# Reading a Nanobody Interface, One Mutation at a Time

A glutamate in a glycine-containing loop is the landmark of this site on a lanthionine synthetase C-like protein from Bacteroides. The sequence shown may be a single domain, and the binder is a nanobody.

Target: MMNQIVLRQIADFQMLNGSFNSNLGLFNGKMGIALFFFFYAQSVHCDLYEEFAGELLDDICNNLSTHLPITFGDGLCGIGWGVEFMKRQGFIEGETDEILYEIDMRIMERDLRRISDISFETGLEGIVTYIQSRINSSRVIRNRQPYDCTYLMELETACQKADISYNLNQYDMDEVWNRVLRLFSSSFTQDEKDSWKKGLTIIGANYE

Starting nanobody: EVQLVESGGGLVQAGGSLRLSCVASGITLSSNPLAWYRQPPGNERDWVATIRGTKTRYADSVKGRFTVSRDNAKNTLYLQMNSLEPEDTATYYCWDNRREIWGQGTLVTVSS

Computed backbone of the complex, before any changes:
Amino acid sequence: MMNQIVLRQIADFQMLNGSFNSNLGLFNGKMGIALFFFFYAQSVHCDLYEEFAGELLDDICNNLSTHLPITFGDGLCGIGWGVEFMKRQGFIEGETDEILYEIDMRIMERDLRRISDISFETGLEGIVTYIQSRINSSRVIRNRQPYDCTYLMELETACQKADISYNLNQYDMDEVWNRVLRLFSSSFTQDEKDSWKKGLTIIGANYE
Amino acid sequence: EVQLVESGGGLVQAGGSLRLSCVASGITLSSNPLAWYRQPPGNERDWVATIRGTKTRYADSVKGRFTVSRDNAKNTLYLQMNSLEPEDTATYYCWDNRREIWGQGTLVTVSS
């Protein structure tokens, strides 16, 4: 009862304001807001919220540009990871390969061995997490991805130097999602613009 | 051991019907998102239909002809295929979106 009231207040605020968020990313932007609405729509059995989430995704896709960072938190890796996560949840279907391949090509333009920020949100660990999700997707579903053996060997070298755990065959999307939720819960603010993070910690944590 | 096992495939004339079944063992299908995919000969695996809770979605090529459903008591996913066309010839796979596991597939051949 109390959580349902709080979630409704979050949904009401974000329905009015979420489309005006200029950030497209997972941690502070439209990708995170869209995830909230997919989960909320499922929780209250209301297609209106799912339709709004779809509109946010369309806006993200239409506004991808060369100027976006490649980071996990608010960049291309977070957007791409969000798409893979939504596919796994059954929230979206169909052709996502073209946009994900474009993201992959942008990542490959960077020499990952020269990235000094090794953190999850803004650095190498987050980029590696996204690449792992793409390699996993290519094993289990139709996937066009550009990462060849040479690139993956160089990536492994970069991970070893940065002391980042790296196993392409042992990717666990649930562990990544739980990590994202923990980061959201540790960064709560009183700002209603971020209220969807609290919403996700309520409805996204126990979706089984 | 977690397994998805498809059955119900076979040879059918164009215009005919088949019902495919996917029985899960080692896991419960309940409200998890589940899907049917198909792989035509010499082609890649294509999405056919998804069921998530009570919501169903279909590829444009099968809308109005195919119906996905779930029987939680039997832990079984179904695909009812009507008005079959030769272009529907494929190996049909069930897929658990959440657990990322495939069944072994069941072959459907539609003759003209």
């Amino acid at each position: 009862m109390m959580n349902q009231i709080v979630l409704r207040q979050i949904a009401d605020f974000q329905m009015l304001n979420g489309s005006f968020n200029s950030n497209l990313g997972l941690f502070n932007g439209k990708m995170g807001i869209a995830l909230f609405f997919f989960f909320y729509a499922q929780s209250v059995h209301c297609d209106l919220y799912e339709e709004f989430a779809g509109e946010l995704l369309d806006d993200i896709c239409n506004n991808l540009s060369t100027h976006l960072p490649i980071t996990f938190g608010d960049g291309l890796c977070g957007i791409g990871w969000g798409v893979e996560f939504m596919k796994r949840q059954g929230f979206i279907e169909g052709e996502t390969d073209e946009i994900l391949y474009e993201i992959d090509m942008r990542i490959m333009e960077r020499d990952l061995r020269r990235i000094s920020d090794i953190s999850f949100e803004t650095g190498l660990e987050g980029i590696v997490t996204y690449i792992q999700s793409r390699i996993n997707s290519s094993r289990v579903i139709r996937n066009r991805q550009p990462y060849d053996c040479t690139y993956l060997m160089e990536l492994e070298t970069a991970c070893q130097k940065a002391d980042i755990s790296y196993n392409l065959n042992q990717y666990d999307m649930d562990e990544v999602w739980n990590r994202v939720l923990r980061l959201f819960s540790s960064s709560f603010t009183q700002d209603e613009k971020d209220s969807w993070k609290k919403g996700l910690t309520i409805i996204g944590a126990n979706y089984e | 051991e977690v397994q998805l096992v498809e059955s119900g495939g076979g040879l059918v004339q164009a215009g005919g019907s088949l019902r495919l079944s996917c029985v899960a063992s080692g896991i419960t299908l309940s409200s998890n998102p589940l899907a049917w995919y198909r792989q035509p000969p010499g082609n890649e695996r294509d999405w056919v239909a998804t069921i998530r809770g009570t919501k169903t979605r279909y590829a444009d090529s099968v809308k109005g002809r195919f119906t996905v459903s779930r029987d939680n008591a039997k832990n079984t996913l179904y695909l009812q295929m009507n008005s079959l066309e030769p272009e529907d010839t494929a190996t049909y796979y069930c897929w658990d979106n959440r657990r990322e596991i495939w069944g072994q597939g069941t072959l459907v051949t539609v003759s003209s």

Nothing here is measured in a laboratory: structures and outcomes alike are computed predictions. Each round mutates the working design, the best so far. Numbering is sequential along each chain, not by an antibody scheme.

## Round 1: P33L

Problem: The binder's Pro33, in CDR1, rests against the target's Gln89 and Gly90. What happens with leucine here?

Solution: P33L is predicted to be severely damaging, and proline stays. No reliable binding arrangement emerges. Leucine may be too bulky, or the loop may need proline's rigidity.

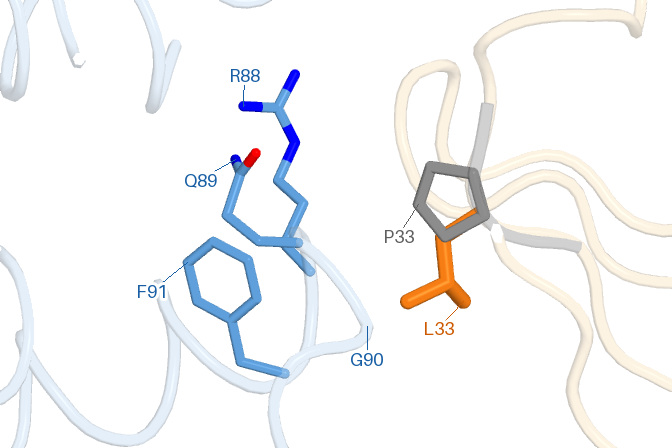
P33L overlaid on the earlier pose near target Gln89 and Gly90, with the old side chain gray, the new one orange and target residues blue. Each close-up shows one of several predicted models, with close polar atoms joined by dashes; the text goes by what most predictions agree on, which may be fewer bonds.

## Round 2: R52L

Problem: In CDR2, the binder's Arg52 forms a salt bridge with target Glu50, hydrogen-bonds to Gln42 and the Gly90 backbone, and lies against Gly90 and Phe91. How does leucine compare?

Solution: It comes out far behind in the prediction and is dropped. The complex cannot be placed with confidence, plausibly because a hydrocarbon side chain supplies neither charge nor hydrogen bonds.

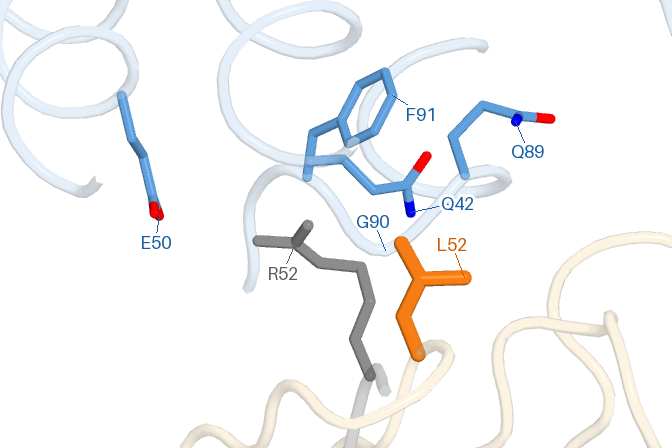
R52L beside target Gln42, Glu50, Gly90 and Phe91.

## Round 3: R52K

Problem: Lysine shares the positive charge that binder Arg52 offers target Glu50. What does this exchange do?

Solution: R52K underperforms badly in silico, with no dependable pose, so arginine remains. Charge alone appears insufficient: arginine's flat guanidinium group can reach several partners at once in a way lysine's amine cannot.

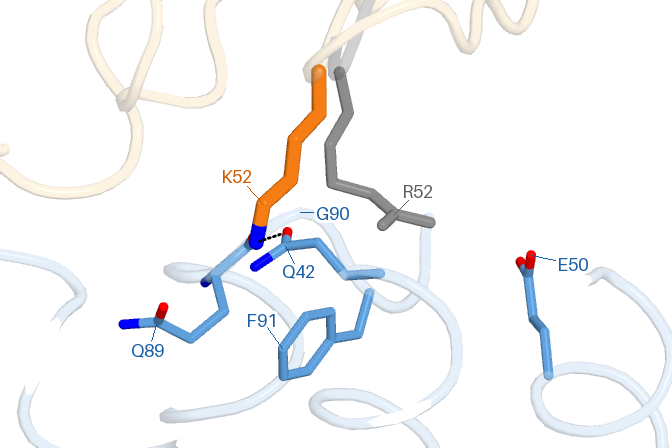
R52K with target Gln42, Glu50 and Gly90.

## Round 4: R52Q

Problem: Binder Arg52 also donates hydrogen bonds to target Gln42 and Gly90. How does glutamine, a neutral donor, fare?

Solution: The mutation is predicted to be highly damaging and is discarded. Again the placement is uncertain. Together, these substitutions suggest that the position needs arginine's combination of reach, charge and shape.

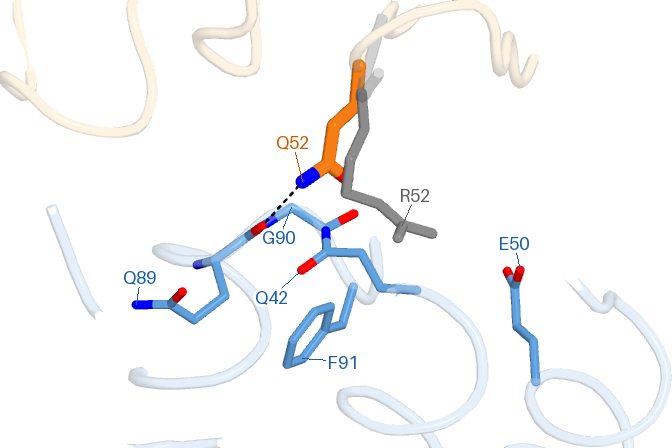
R52Q near target Gln42, Glu50 and Phe91.

## Round 5: T50N

Problem: The binder's Thr50, in CDR2, leans on the target's Glu93, the landmark glutamate. What follows from asparagine?

Solution: T50N comes out ahead in the prediction and joins the working design. Asn50 still touches Glu93 and now hydrogen-bonds to it and to the Gly90 backbone. Binder Tyr37 and Asn97 also gain hydrogen bonds to Glu93, while binder Arg57 loses its salt bridge there and Trp102 leaves target Ile141. The amide probably helps organize a polar network around the loop.

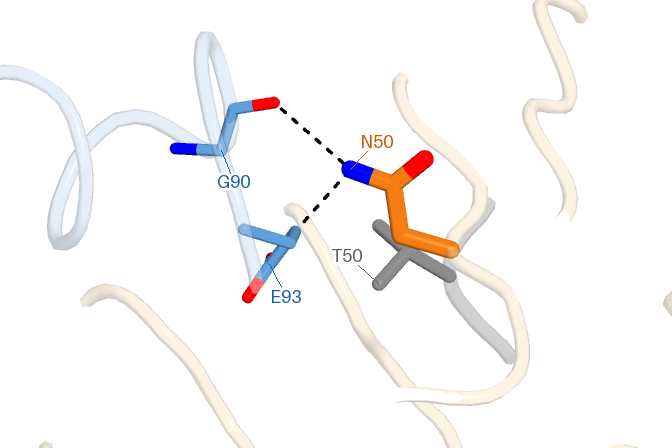
T50N next to target Gly90 and Glu93.

## Round 6: N97S

Problem: In CDR3, binder Asn97 touches target Arg88 and hydrogen-bonds to Glu93 and the Lys87 backbone. What does serine do in its place?

Solution: It underperforms in silico, and asparagine is retained. Ser97 stays against Arg88 and bonds to its backbone, while binder Arg98 picks up contact with target Glu208. The links to Lys87 and Glu93 disappear, likely because serine is too short to span them.

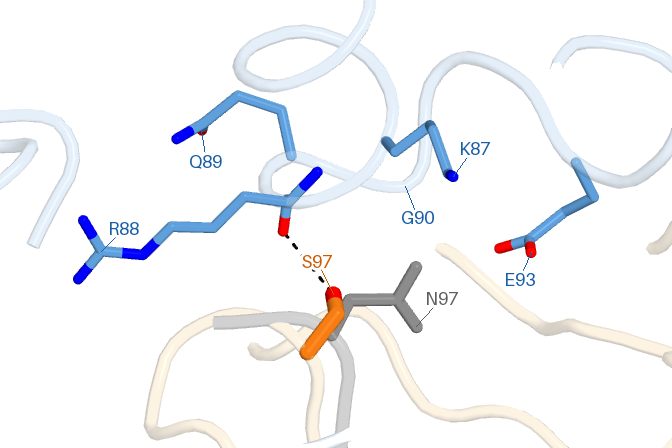
N97S among target Lys87, Arg88 and Glu93.

## Round 7: A35V

Problem: The binder's Ala35, in CDR1, just grazes target Glu93. What is the effect of valine?

Solution: A35V falls far behind in the prediction and is set aside. Valine also merely brushes Glu93, but binder Asn50 loses its hydrogen bonds to Gly90 and Glu93, and Pro33 parts from target Gln89. Binder Asp60 also ends up near the like-charged target Glu95. The added bulk may shift the binder out of register.

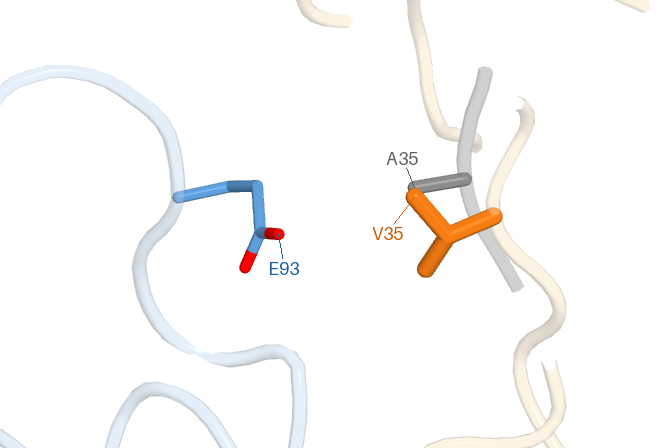
A35V beside target Glu93.

## Round 8: P33L

Problem: Binder Pro33 still meets target Gln89 and Gly90. How does leucine behave now that Asn50 is present?

Solution: Once more it is predicted to be severely damaging, with no trustworthy pose, and proline stays. The new neighbor evidently does not compensate for losing it.

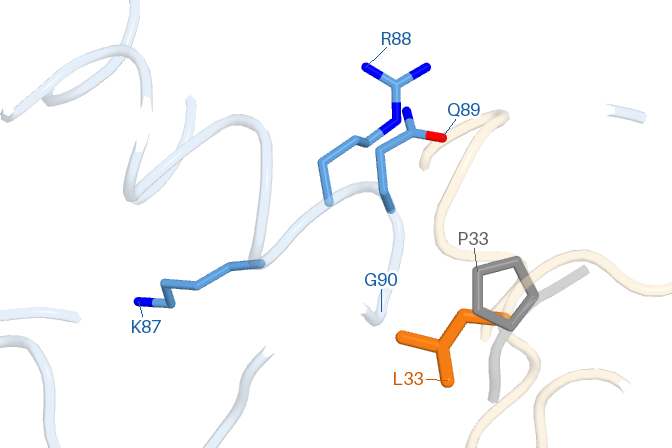
P33L near target Arg88, Gln89 and Gly90.

## Round 9: N50R

Problem: Binder Asn50 touches target Glu93 and hydrogen-bonds to it and the Gly90 backbone. How does arginine compare?

Solution: N50R underperforms by a wide margin in silico, so Asn50 is kept. Arginine does form a salt bridge with Glu93, but the Gly90 bond vanishes, as does binder Asn97's bond to Glu93. A long side chain seems to disrupt the network despite its complementary charge.

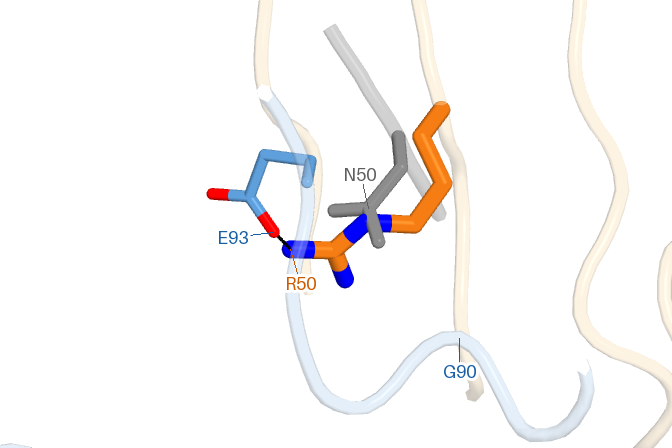
N50R with target Gly90 and Glu93.

## Round 10: E100K

Problem: In the working design, the binder's CDR3 residue Glu100 lies near the target's Glu84, another negative charge. What happens with lysine?

Solution: The charge reversal is predicted to be strongly damaging and is not adopted. With no credible pose, contacts cannot explain why. One possibility is repulsion from target Arg88, which this position touches in the starting design.

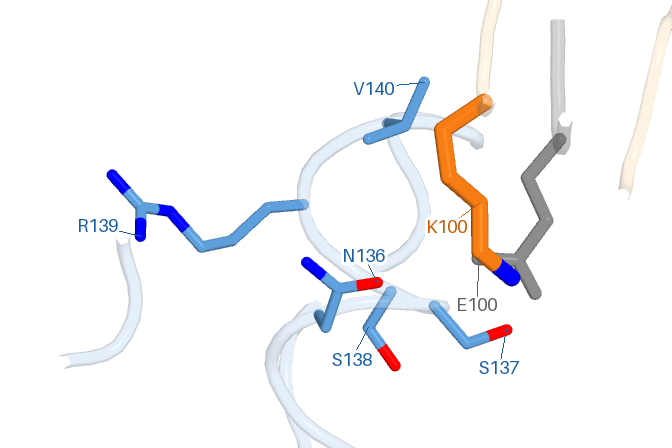
E100K near target Asn136, Ser137 and Arg139.

## Round 11: P33H

Problem: What happens when histidine, a polar aromatic residue, replaces binder Pro33 against target Gln89 and Gly90?

Solution: P33H comes out far behind in the prediction, and proline remains. No convincing complex is modelled. Since polar histidine fares like nonpolar leucine, size or backbone shape is a likelier cause than polarity.

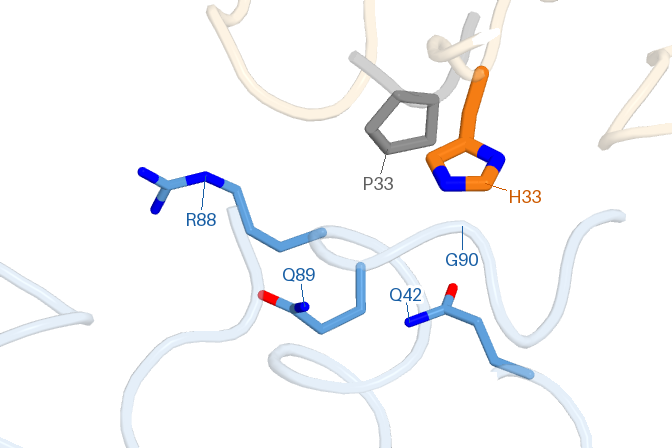
P33H beside target Gln42, Gln89 and Gly90.

## Round 12: E100Q

Problem: Binder Glu100 still sits close to target Glu84. How does glutamine, similar in shape but uncharged, fare?

Solution: E100Q outperforms the working design in silico and is carried forward. Gln100 settles against target Arg88 and hydrogen-bonds to Asn136. Given the lysine result, neutrality probably matters: an amide can sit among both acidic and basic neighbors without repelling either.

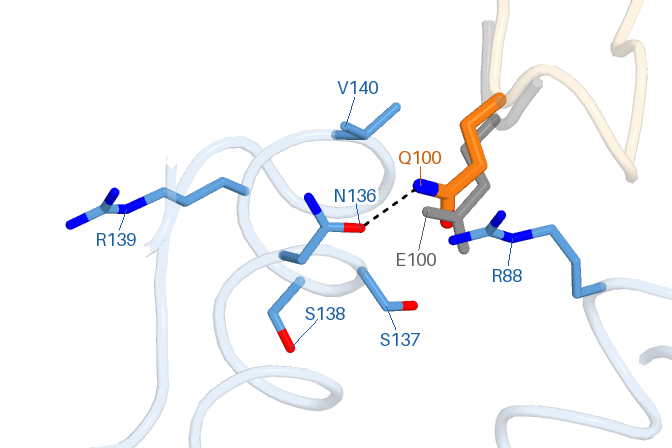
E100Q with target Arg88, Asn136 and Ser137.

## Round 13: N50Y

Problem: Binder Asn50 now touches target Glu93 and hydrogen-bonds to the Gly90 backbone. What does tyrosine do here?

Solution: It is predicted to be very damaging, so asparagine stays. Tyr50 keeps the Gly90 bond and lies against Gly90 and Glu93, and binder Lys55 gains contact with target Asp47. However, binder Pro33 loses Gln89, Arg52 loses its bond to Gln42, and Arg57 its bond to the Phe91 backbone. Like arginine, the ring is probably too large.

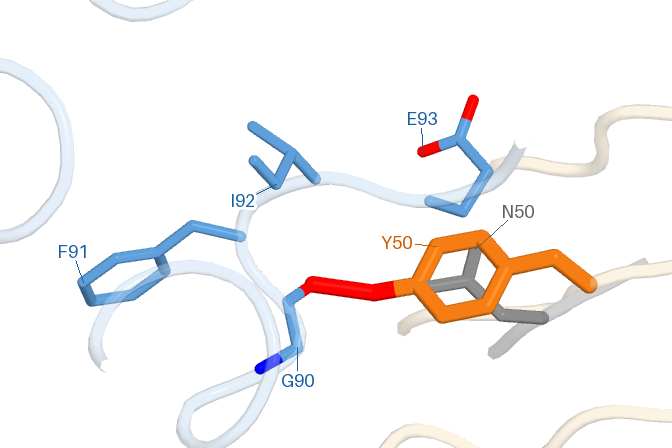
N50Y against target Gly90, Phe91 and Glu93.

## Round 14: K55Y

Problem: In CDR2, binder Lys55 forms salt bridges with target Asp47 and Glu50. What follows from tyrosine?

Solution: K55Y is predicted to be advantageous and enters the working design. Tyr55 nestles against target Ala41, Gln42 and His45 and hydrogen-bonds to Asp47. Binder Thr54 gains a bond to His45, and Tyr37 gains contacts with Glu93 and the Gly94 backbone. Binder Glu44 loses salt bridges to target Arg142 and Arg144, and binder Arg45 its backbone bond to Arg142. The ring's broad fit may be worth more than salt bridges, which contribute little when exposed to water.

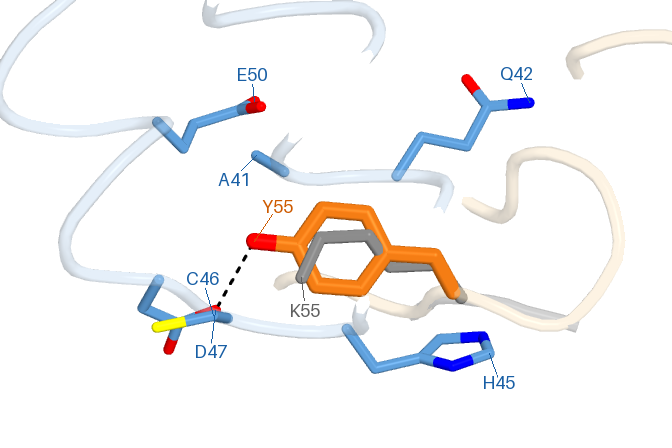
K55Y near target Ala41, Gln42, His45 and Asp47, with the earlier binder overlaid on the variant's pose.

## Round 15: T54A

Problem: The binder's Thr54, in CDR2, hydrogen-bonds to target His45. How does alanine compare?

Solution: T54A comes out behind in the prediction, and threonine is retained. Ala54 touches His45 but has no hydroxyl to bond with it. The links to target Arg142 and Arg144 return, while binder Tyr37 loses its new contacts and Asn50 loses a hydrogen bond to Glu93. The hydroxyl may help hold the binder's orientation.

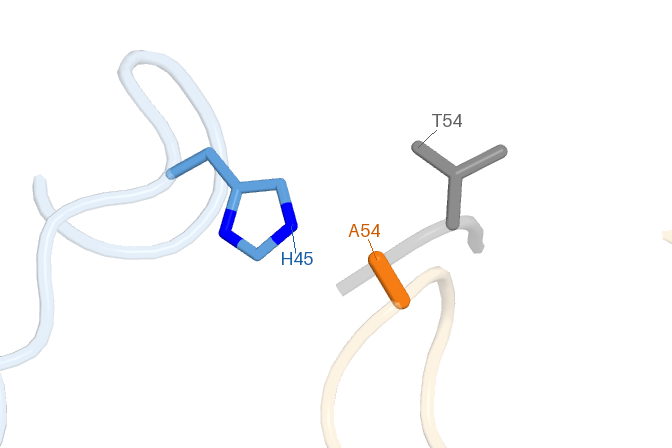
T54A beside target His45.

## Round 16: P33R

Problem: Binder Pro33 now rests on target Gln89. What is the effect of arginine?

Solution: P33R underperforms heavily in silico and is dropped. No reliable pose results, consistent with a position that needs proline's compactness or rigidity.

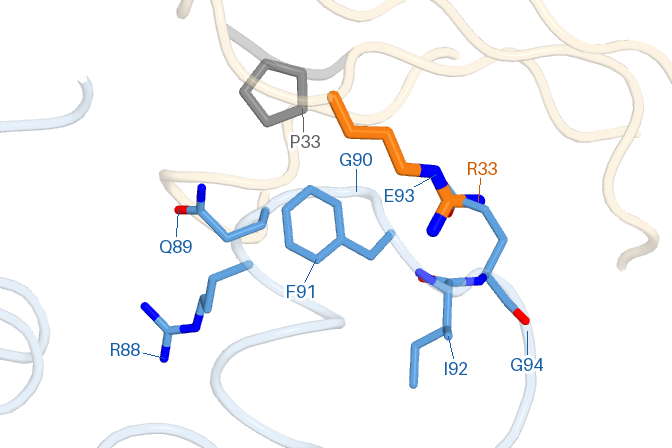
P33R overlaid on the earlier pose near target Gln89, Gly90 and Glu93.

## What the predictions favor

The best design carries T50N+K55Y+E100Q. It comes out far ahead of the start in the prediction, with a confidently modelled interface.

Final nanobody: EVQLVESGGGLVQAGGSLRLSCVASGITLSSNPLAWYRQPPGNERDWVANIRGTYTRYADSVKGRFTVSRDNAKNTLYLQMNSLEPEDTATYYCWDNRRQIWGQGTLVTVSS

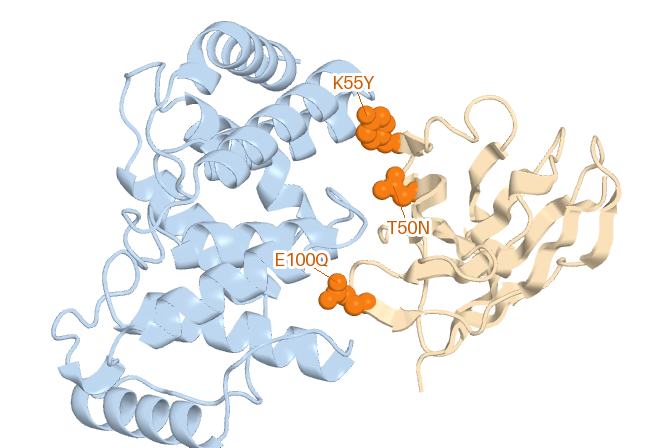
The final complex, with the target pale blue, the binder pale orange and side chains that differ from the start as orange spheres.

The predictions favor neutral hydrogen-bonding side chains around the target's Gly90 to Gly94 loop. Binder Tyr37, Asn50 and Asn97 all bond to Glu93, with Trp47 resting against it. Compact Pro33 and Ala35 appear to let this loop sit close.

Beside the loop, the target seems to want arginine at binder position 52, reaching Phe38, Gln42 and Glu50, with binder Arg57 also pairing with Glu50. A hydroxyl at 54 suits target His45, and tyrosine at 55 covers the patch from Ala41 to Asp47.

In CDR3, uncharged Gln100 is favored, ending up bonded to target Arg88 and Ser137. Binder Trp95 touches Ile141 and Arg98 pairs with Asp174, though neither is tested by mutation.

The predictions argue against extra bulk at binder positions 33, 35 and 50, replacing Arg52, trimming Thr54 or Asn97, and either charge at 100. On this target, fitting the hydrogen-bond network appears to count for more than adding an opposite charge.